# Designing a minibinder for the molybdopterin synthase sulfur carrier subunit

The target is the molybdopterin synthase sulfur carrier subunit.

Target sequence: MKVTVLLFAALREAAGTSELELELADGTTISGLISRLERDHPGLAAHLPHAKPAVNRRLVDGATILHDGDEVAFLPPVGGG

Starting binder: ESEVFDIIIDMLERIERLIREAGDDEEIVELYKELRRMANILLRIAENNDDDDNEAIRVMIRVLIREIAKLYRKLIRRRRRRRRRRRRQ

Every structure and binding effect described here is a computational prediction, and none has been measured in a lab.

Round 1. Assuming the binder acquires L42F, I45E and V59E, its complex with the target is predicted to be less stable. The mutations enlarge a hydrophobic side chain on helix 2 and replace two others, on helices 2 and 3, with acids. Neither this variant nor the starting design settles into a reliable binding position, so contacts cannot explain the difference. The starting design remains the baseline.

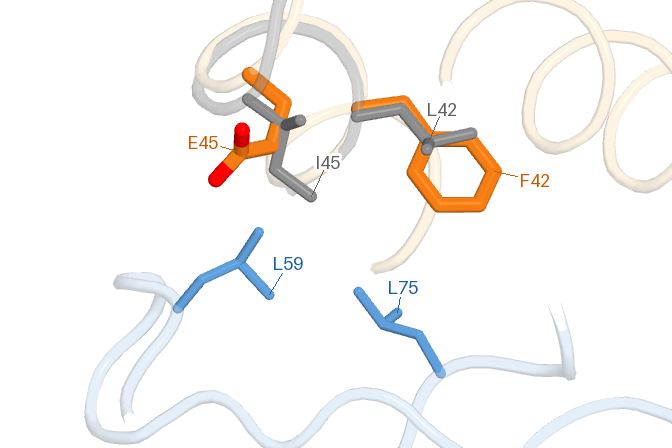
I45E and L42F near target L59 and L75, with the old binder laid onto the new pose; in all close-ups, old side chains are gray, new ones orange and target residues blue. Here and below, any dashes link polar atoms that lie close in one sampled model; the description keeps to bonds found in a majority of the models.

Round 2. Modelled with the target, the variant carrying R44Y and I45R looks like a weaker binder. It effectively moves a positive charge one step along helix 2 and trades an aliphatic side chain for an aromatic one. The model still cannot place the binder with confidence, so the cause is unclear. Both mutations are dropped.

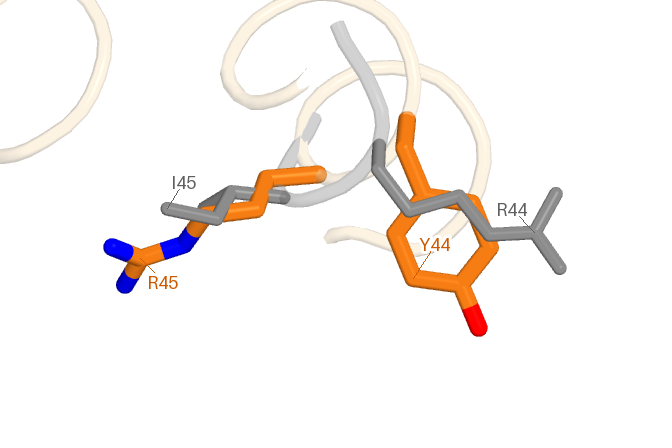
I45R and R44Y, with the old binder laid onto the new pose and no target residue near enough to draw.

Round 3. Taken on its own, R44E appears to favor binding in the model. The binder now docks in a defined way, with E44 on helix 2 lying against the target's R57 and forming a salt bridge to it. The original arginine would probably have repelled R57 in this arrangement, so reversing the charge plausibly turns a liability into an anchor. This design becomes the baseline.

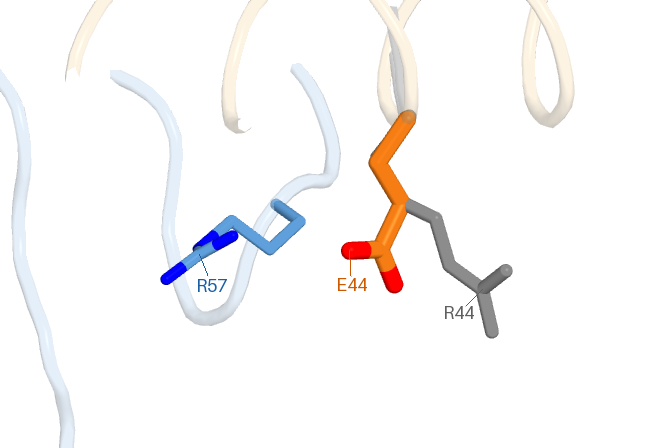
R44E and the target's R57.

Round 4. Per the model, M38Y and I45V together probably leave affinity about where it was. On helix 2, tyrosine covers the same hydrophobic patch as methionine did, made of target F8, L75 and P76. The shorter valine keeps target R57 and L59 but no longer reaches A54, while the binder's I41 picks up target A73. These modest shifts may cancel or simply matter little, and the baseline stays as it is.

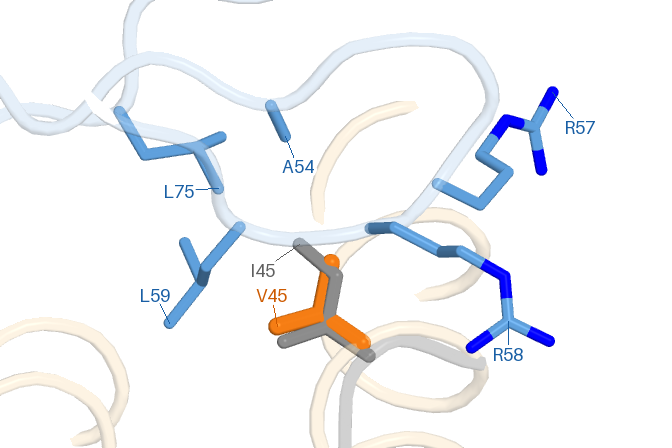
I45V among target A54, R57, R58, L59 and L75.

Round 5. With E30D, M38Y and V63S installed, the design is expected to be a better binder. This time Y38 touches target F8, L75 and V78 and hydrogen-bonds to the backbone of P76. On helix 3, V63 had rested on target P76, whereas S63 sits against P77 and hydrogen-bonds to the backbone of V78. D30, like the glutamate before it, makes no lasting contact. Elsewhere, binder I41, A56 and E67 meet target L75, K52 and V78 respectively, and binder V59 leaves V78.

The new hydroxyl groups seem well suited to this proline-rich target loop, whose backbone offers hydrogen-bond partners. No single mutation can take the credit, though, and all three enter the baseline.

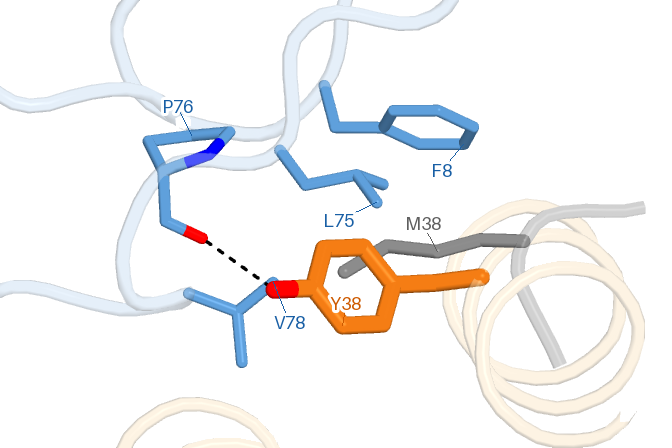
M38Y with target F8, L75, P76 and V78.

Round 6. Once R37F and S63Y are added, the complex is predicted to lose stability. F37 on helix 2 still lies against target L6 and F8 but cannot make the arginine's salt bridge to E19. Y63 shifts onto target P76 and gives up the hydrogen bond to V78. The binder's Y38 also loses its own hydrogen bond and its contact with V78, which suggests that a large ring at 63 disturbs the fit around the loop. Binder V59 and M60 gain contact with target P77, evidently without making up the loss. Neither mutation is kept.

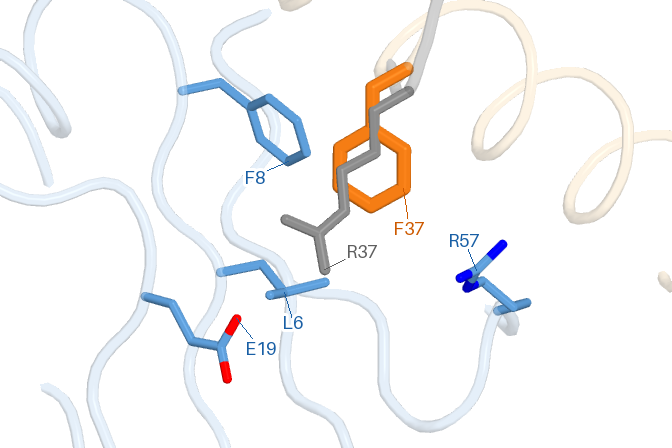
R37F alongside target L6, F8, E19 and R57.

Round 7. The N49Y variant comes out of the modelling as a much weaker binder. N49, in the loop between helices 2 and 3, only grazes the target's L59, yet with tyrosine there the binder has no dependable docked position. So light a contact does not explain so large an effect. The ring may not fit, or the loop may need asparagine to hold its shape. N49 stays.

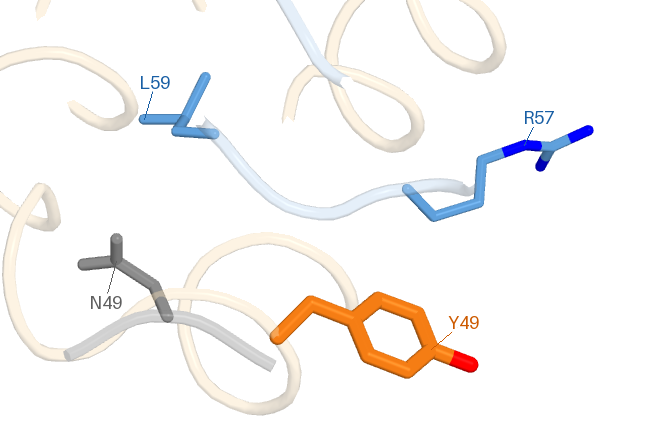
N49Y near target R57 and L59, with the variant laid onto the earlier design's pose.

Round 8. Taken together, E34H, Y38E and S63A appear to strongly disfavor binding in the model. In the baseline, E34 on helix 2 forms a salt bridge with target R12, hydrogen-bonds to the backbone of A9 and touches F8. Histidine removes that negative charge, E38 puts an acid where a ring covered hydrophobic surface, and A63 lacks serine's hydroxyl. The variant has no trustworthy pose, and any of these changes could be responsible. All are discarded.

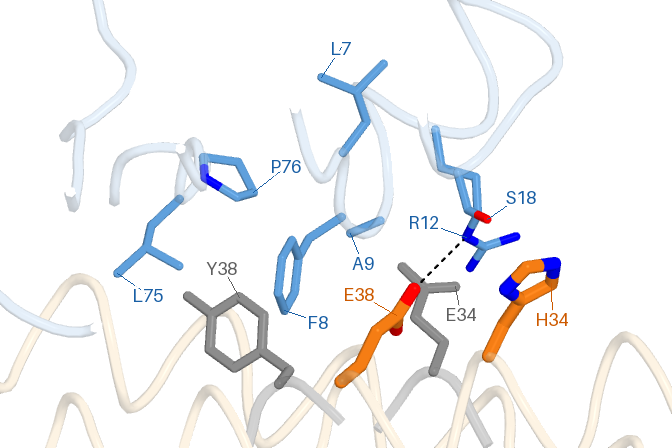
Y38E and E34H with target residues including F8, A9, R12, L75 and P76.

Round 9. According to the model, E34P probably lowers affinity. Proline still touches the target's R12, but the salt bridge, the hydrogen bond to A9 and the contact with F8 all disappear. Farther away, binder I41 loses target L75 and binder S63 loses P77. The missing charge is a likely cause, and proline may also distort helix 2, since it has no backbone NH to donate. The baseline keeps E34.

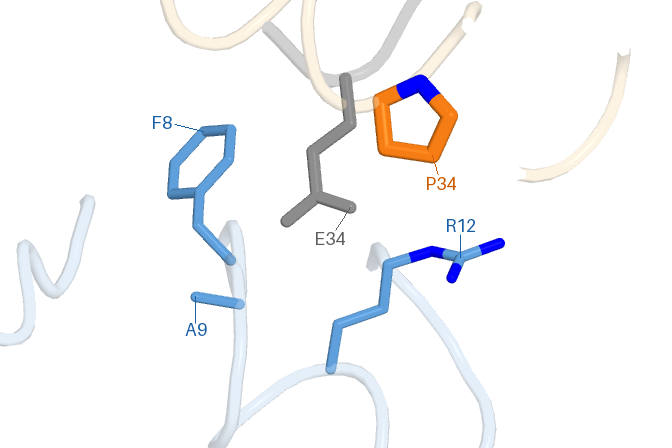
E34P next to target F8, A9 and R12.

Round 10. Given N40L, N48H and L64E, the design is expected to be a far poorer binder. Of the original residues, N48 at the end of helix 2 does the most, hydrogen-bonding to the backbone of target R57 and engaging R58. N40 only brushes target R57, and L64 on helix 3 only brushes V78. The variant cannot be placed reliably. Histidine may fail to reproduce asparagine's geometry, or an acid at 64 may sit badly in hydrophobic surroundings, but this round cannot separate the effects. None is carried forward.

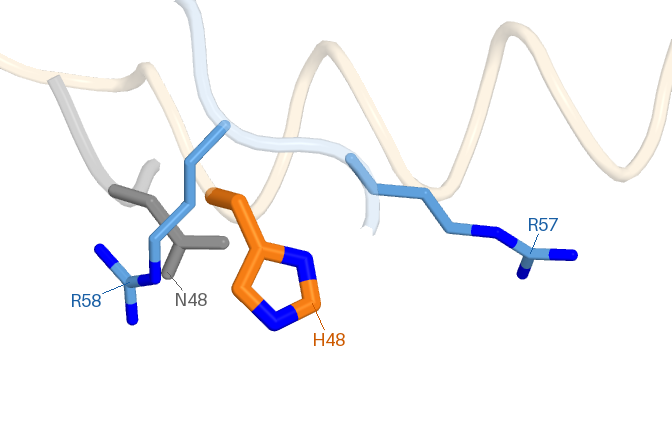
N48H beside target R57 and R58.

Round 11. If the binder takes on R37L and I45W, the predicted complex is much less stable. Leucine cannot keep R37's salt bridge to target E19, and tryptophan is far bulkier than the isoleucine that fits against target A54, R57 and L59. No convincing pose remains. Crowding at 45 is a reasonable guess, although the loss of arginine may contribute too. The baseline is unchanged.

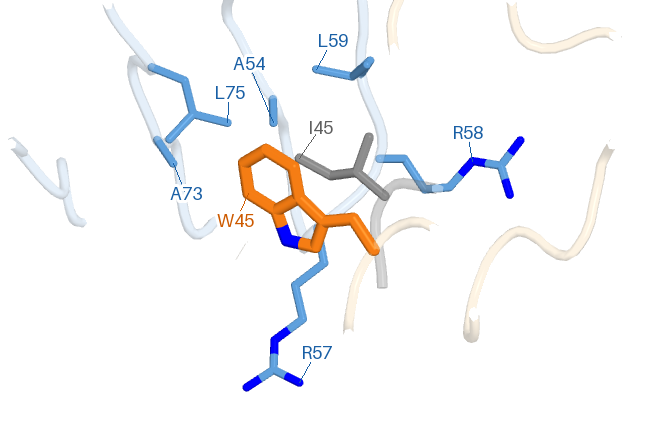
I45W surrounded by target A54, R57, R58, L59, A73 and L75.

Round 12. In its modelled complex, the variant with E34D and E67A seems to be a stronger binder. The shorter D34 keeps glutamate's contacts, including the salt bridge to target R12. A67 on helix 3 still touches target V78 but lets go of G79. Meanwhile, binder R37 leaves target L6 and E19 to hydrogen-bond with the backbone of L7, which brings it near the like charge of R12. Binder Y38 gains packing against target P76, and binder A56 loses K52.

This mixed exchange does not clearly explain the gain, though alanine may suit the nonpolar V78 better than an acid does. Both mutations join the baseline.

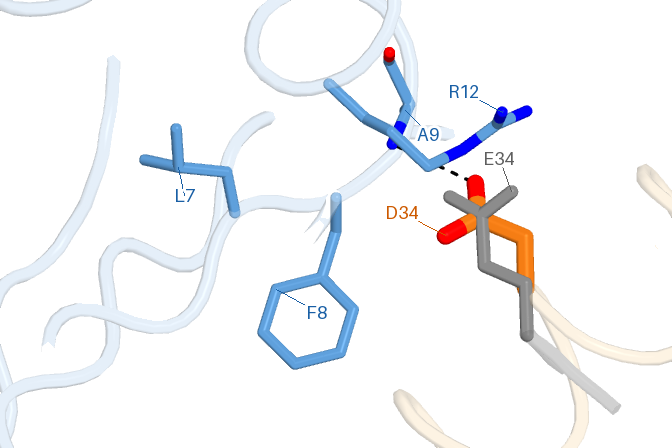
E34D with target L7, F8, A9 and R12.

Round 13. As a set, E44Y, A56G and A67L appear to work heavily against predicted binding. Y44 still lies on the target's R57 but forms no salt bridge. On helix 3, G56 loses alanine's faint contacts with target K52 and L59, and L67 fails to hold V78 despite its greater size. Binder D34 also loses its hydrogen bond to target A9, and binder R37 returns to L6 and E19. Losing the charge at 44 fits the lesson of round 3, but glycine could also loosen the helix. All three are set aside.

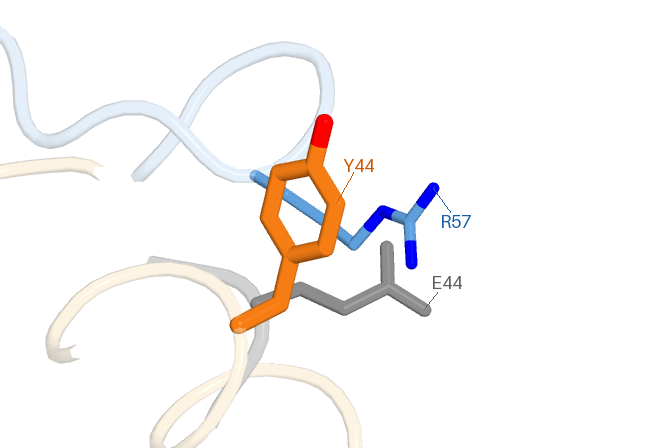
E44Y and the target's R57.

Round 14. Per the model, L31R with I45V probably boosts affinity. L31 on helix 2 had no consistent contact, while the longer arginine reaches the backbone of target V78 and hydrogen-bonds to it. V45 again keeps target R57 and L59 and releases A54. Binder L64 now rests on target V78, and binder N49 slips off R58. Since I45V was part of a neutral pair in round 4, R31 is a tempting explanation, but it is not tested alone. Both go into the baseline.

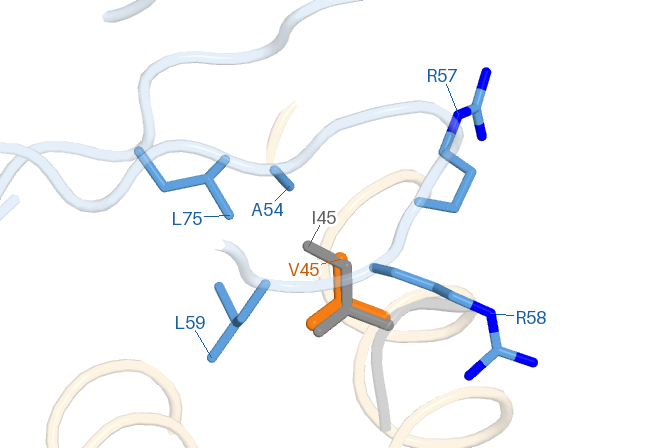
I45V shown with target A54, R57, R58, L59 and L75.

Round 15. With I41F and M60L in place, the design is predicted to bind more tightly. F41 on helix 2 keeps isoleucine's contacts with target F8, R57 and L75 and extends to L6 and A73, so the ring seems to cover the target's hydrophobic strand surface more fully. L60 on helix 3 retains target L75 but gives up K52 and L59.

Around them, binder Y38 gains target A9, N48 settles against target R57, and N49 hydrogen-bonds to that arginine's backbone. Binder R31 loses its bond to V78, and D34 loses target F8 and A9, so those contacts look dispensable here. The gain belongs to the pair of mutations, and both are kept.

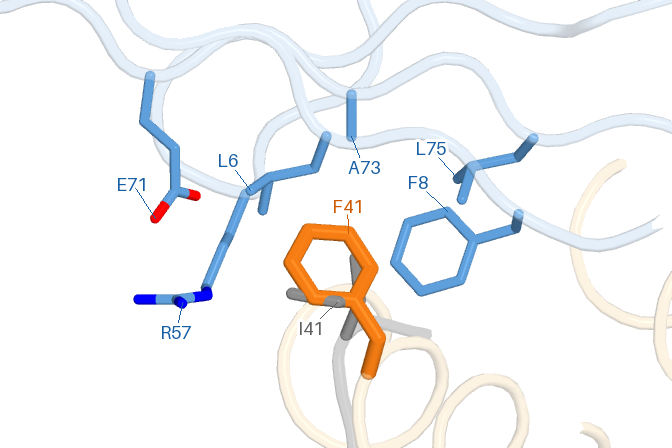
I41F among target L6, F8, R57, E71, A73 and L75.

Round 16. Assuming the binder acquires D34E and R66Q, the complex is computed to be about as stable as before. E34 keeps the salt bridge to target R12, packs against it and restores the hydrogen bond to A9, while binder R37 loses a hydrogen bond to the backbone of target S18. Position 66 on helix 3 makes no persistent contact with either side chain. The acid at 34 seems to matter more than its length, and the baseline stays.

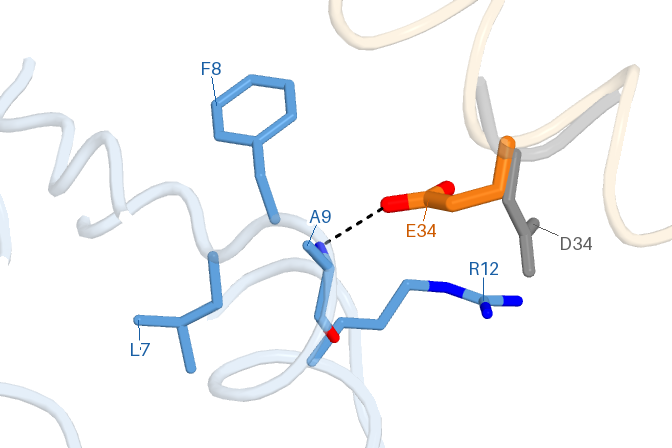
D34E with target L7, F8, A9 and R12.

The best design overall is the one from round 15. It carries E30D, L31R, E34D, M38Y, I41F, R44E, I45V, M60L, V63S and E67A, has a confidently modelled interface, and is predicted to bind far better than the starting design.

Final binder: ESEVFDIIIDMLERIERLIREAGDDEEIVDRYKDLRRYANFLLEVAENNDDDDNEAIRVLIRSLIRAIAKLYRKLIRRRRRRRRRRRRQ

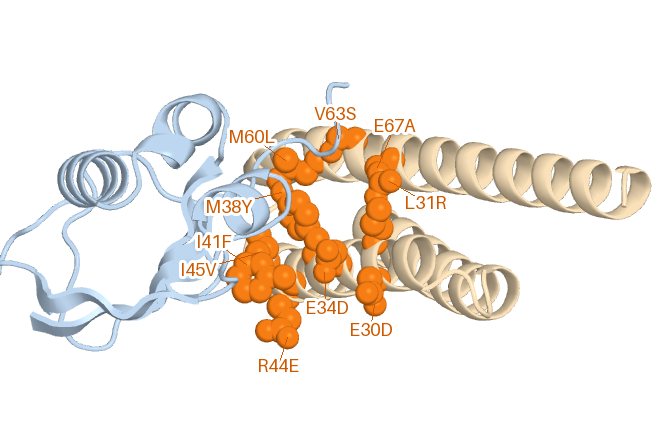
The whole final complex, with the target in pale blue, the binder in pale orange and side chains that differ from the start as orange spheres.

For this target, the predictions favor a helix with an aromatic center flanked by acids. On the binder's helix 2, F41 and Y38 cover the hydrophobic surface around target F8 and L75, and Y38 also hydrogen-bonds to the backbone of P76. On one side, E44 pairs with target R57, and on the other, aspartate or glutamate at 34 pairs with target R12. These charges have the most direct support, since each was changed on its own.

Around that center, the predictions favor valine or isoleucine at binder position 45, against target R57 and L59. They also favor keeping N48 and N49 beside that same target loop, and R37 where it can reach the backbone of target L7 and S18. Helix 3 does best with modest side chains: L60 on target L75, S63 hydrogen-bonded to the backbone of V78, and L64 and A67 against V78.

The clearest things to avoid in the binder are arginine at 44, proline at 34 and tyrosine at 49. Designs also fare worse in the model when they put an acid at 38 or 64, a charge or tryptophan at 45, a hydrophobic residue at 37, histidine at 48 or a large ring at 63, although each of those was tried only alongside other mutations.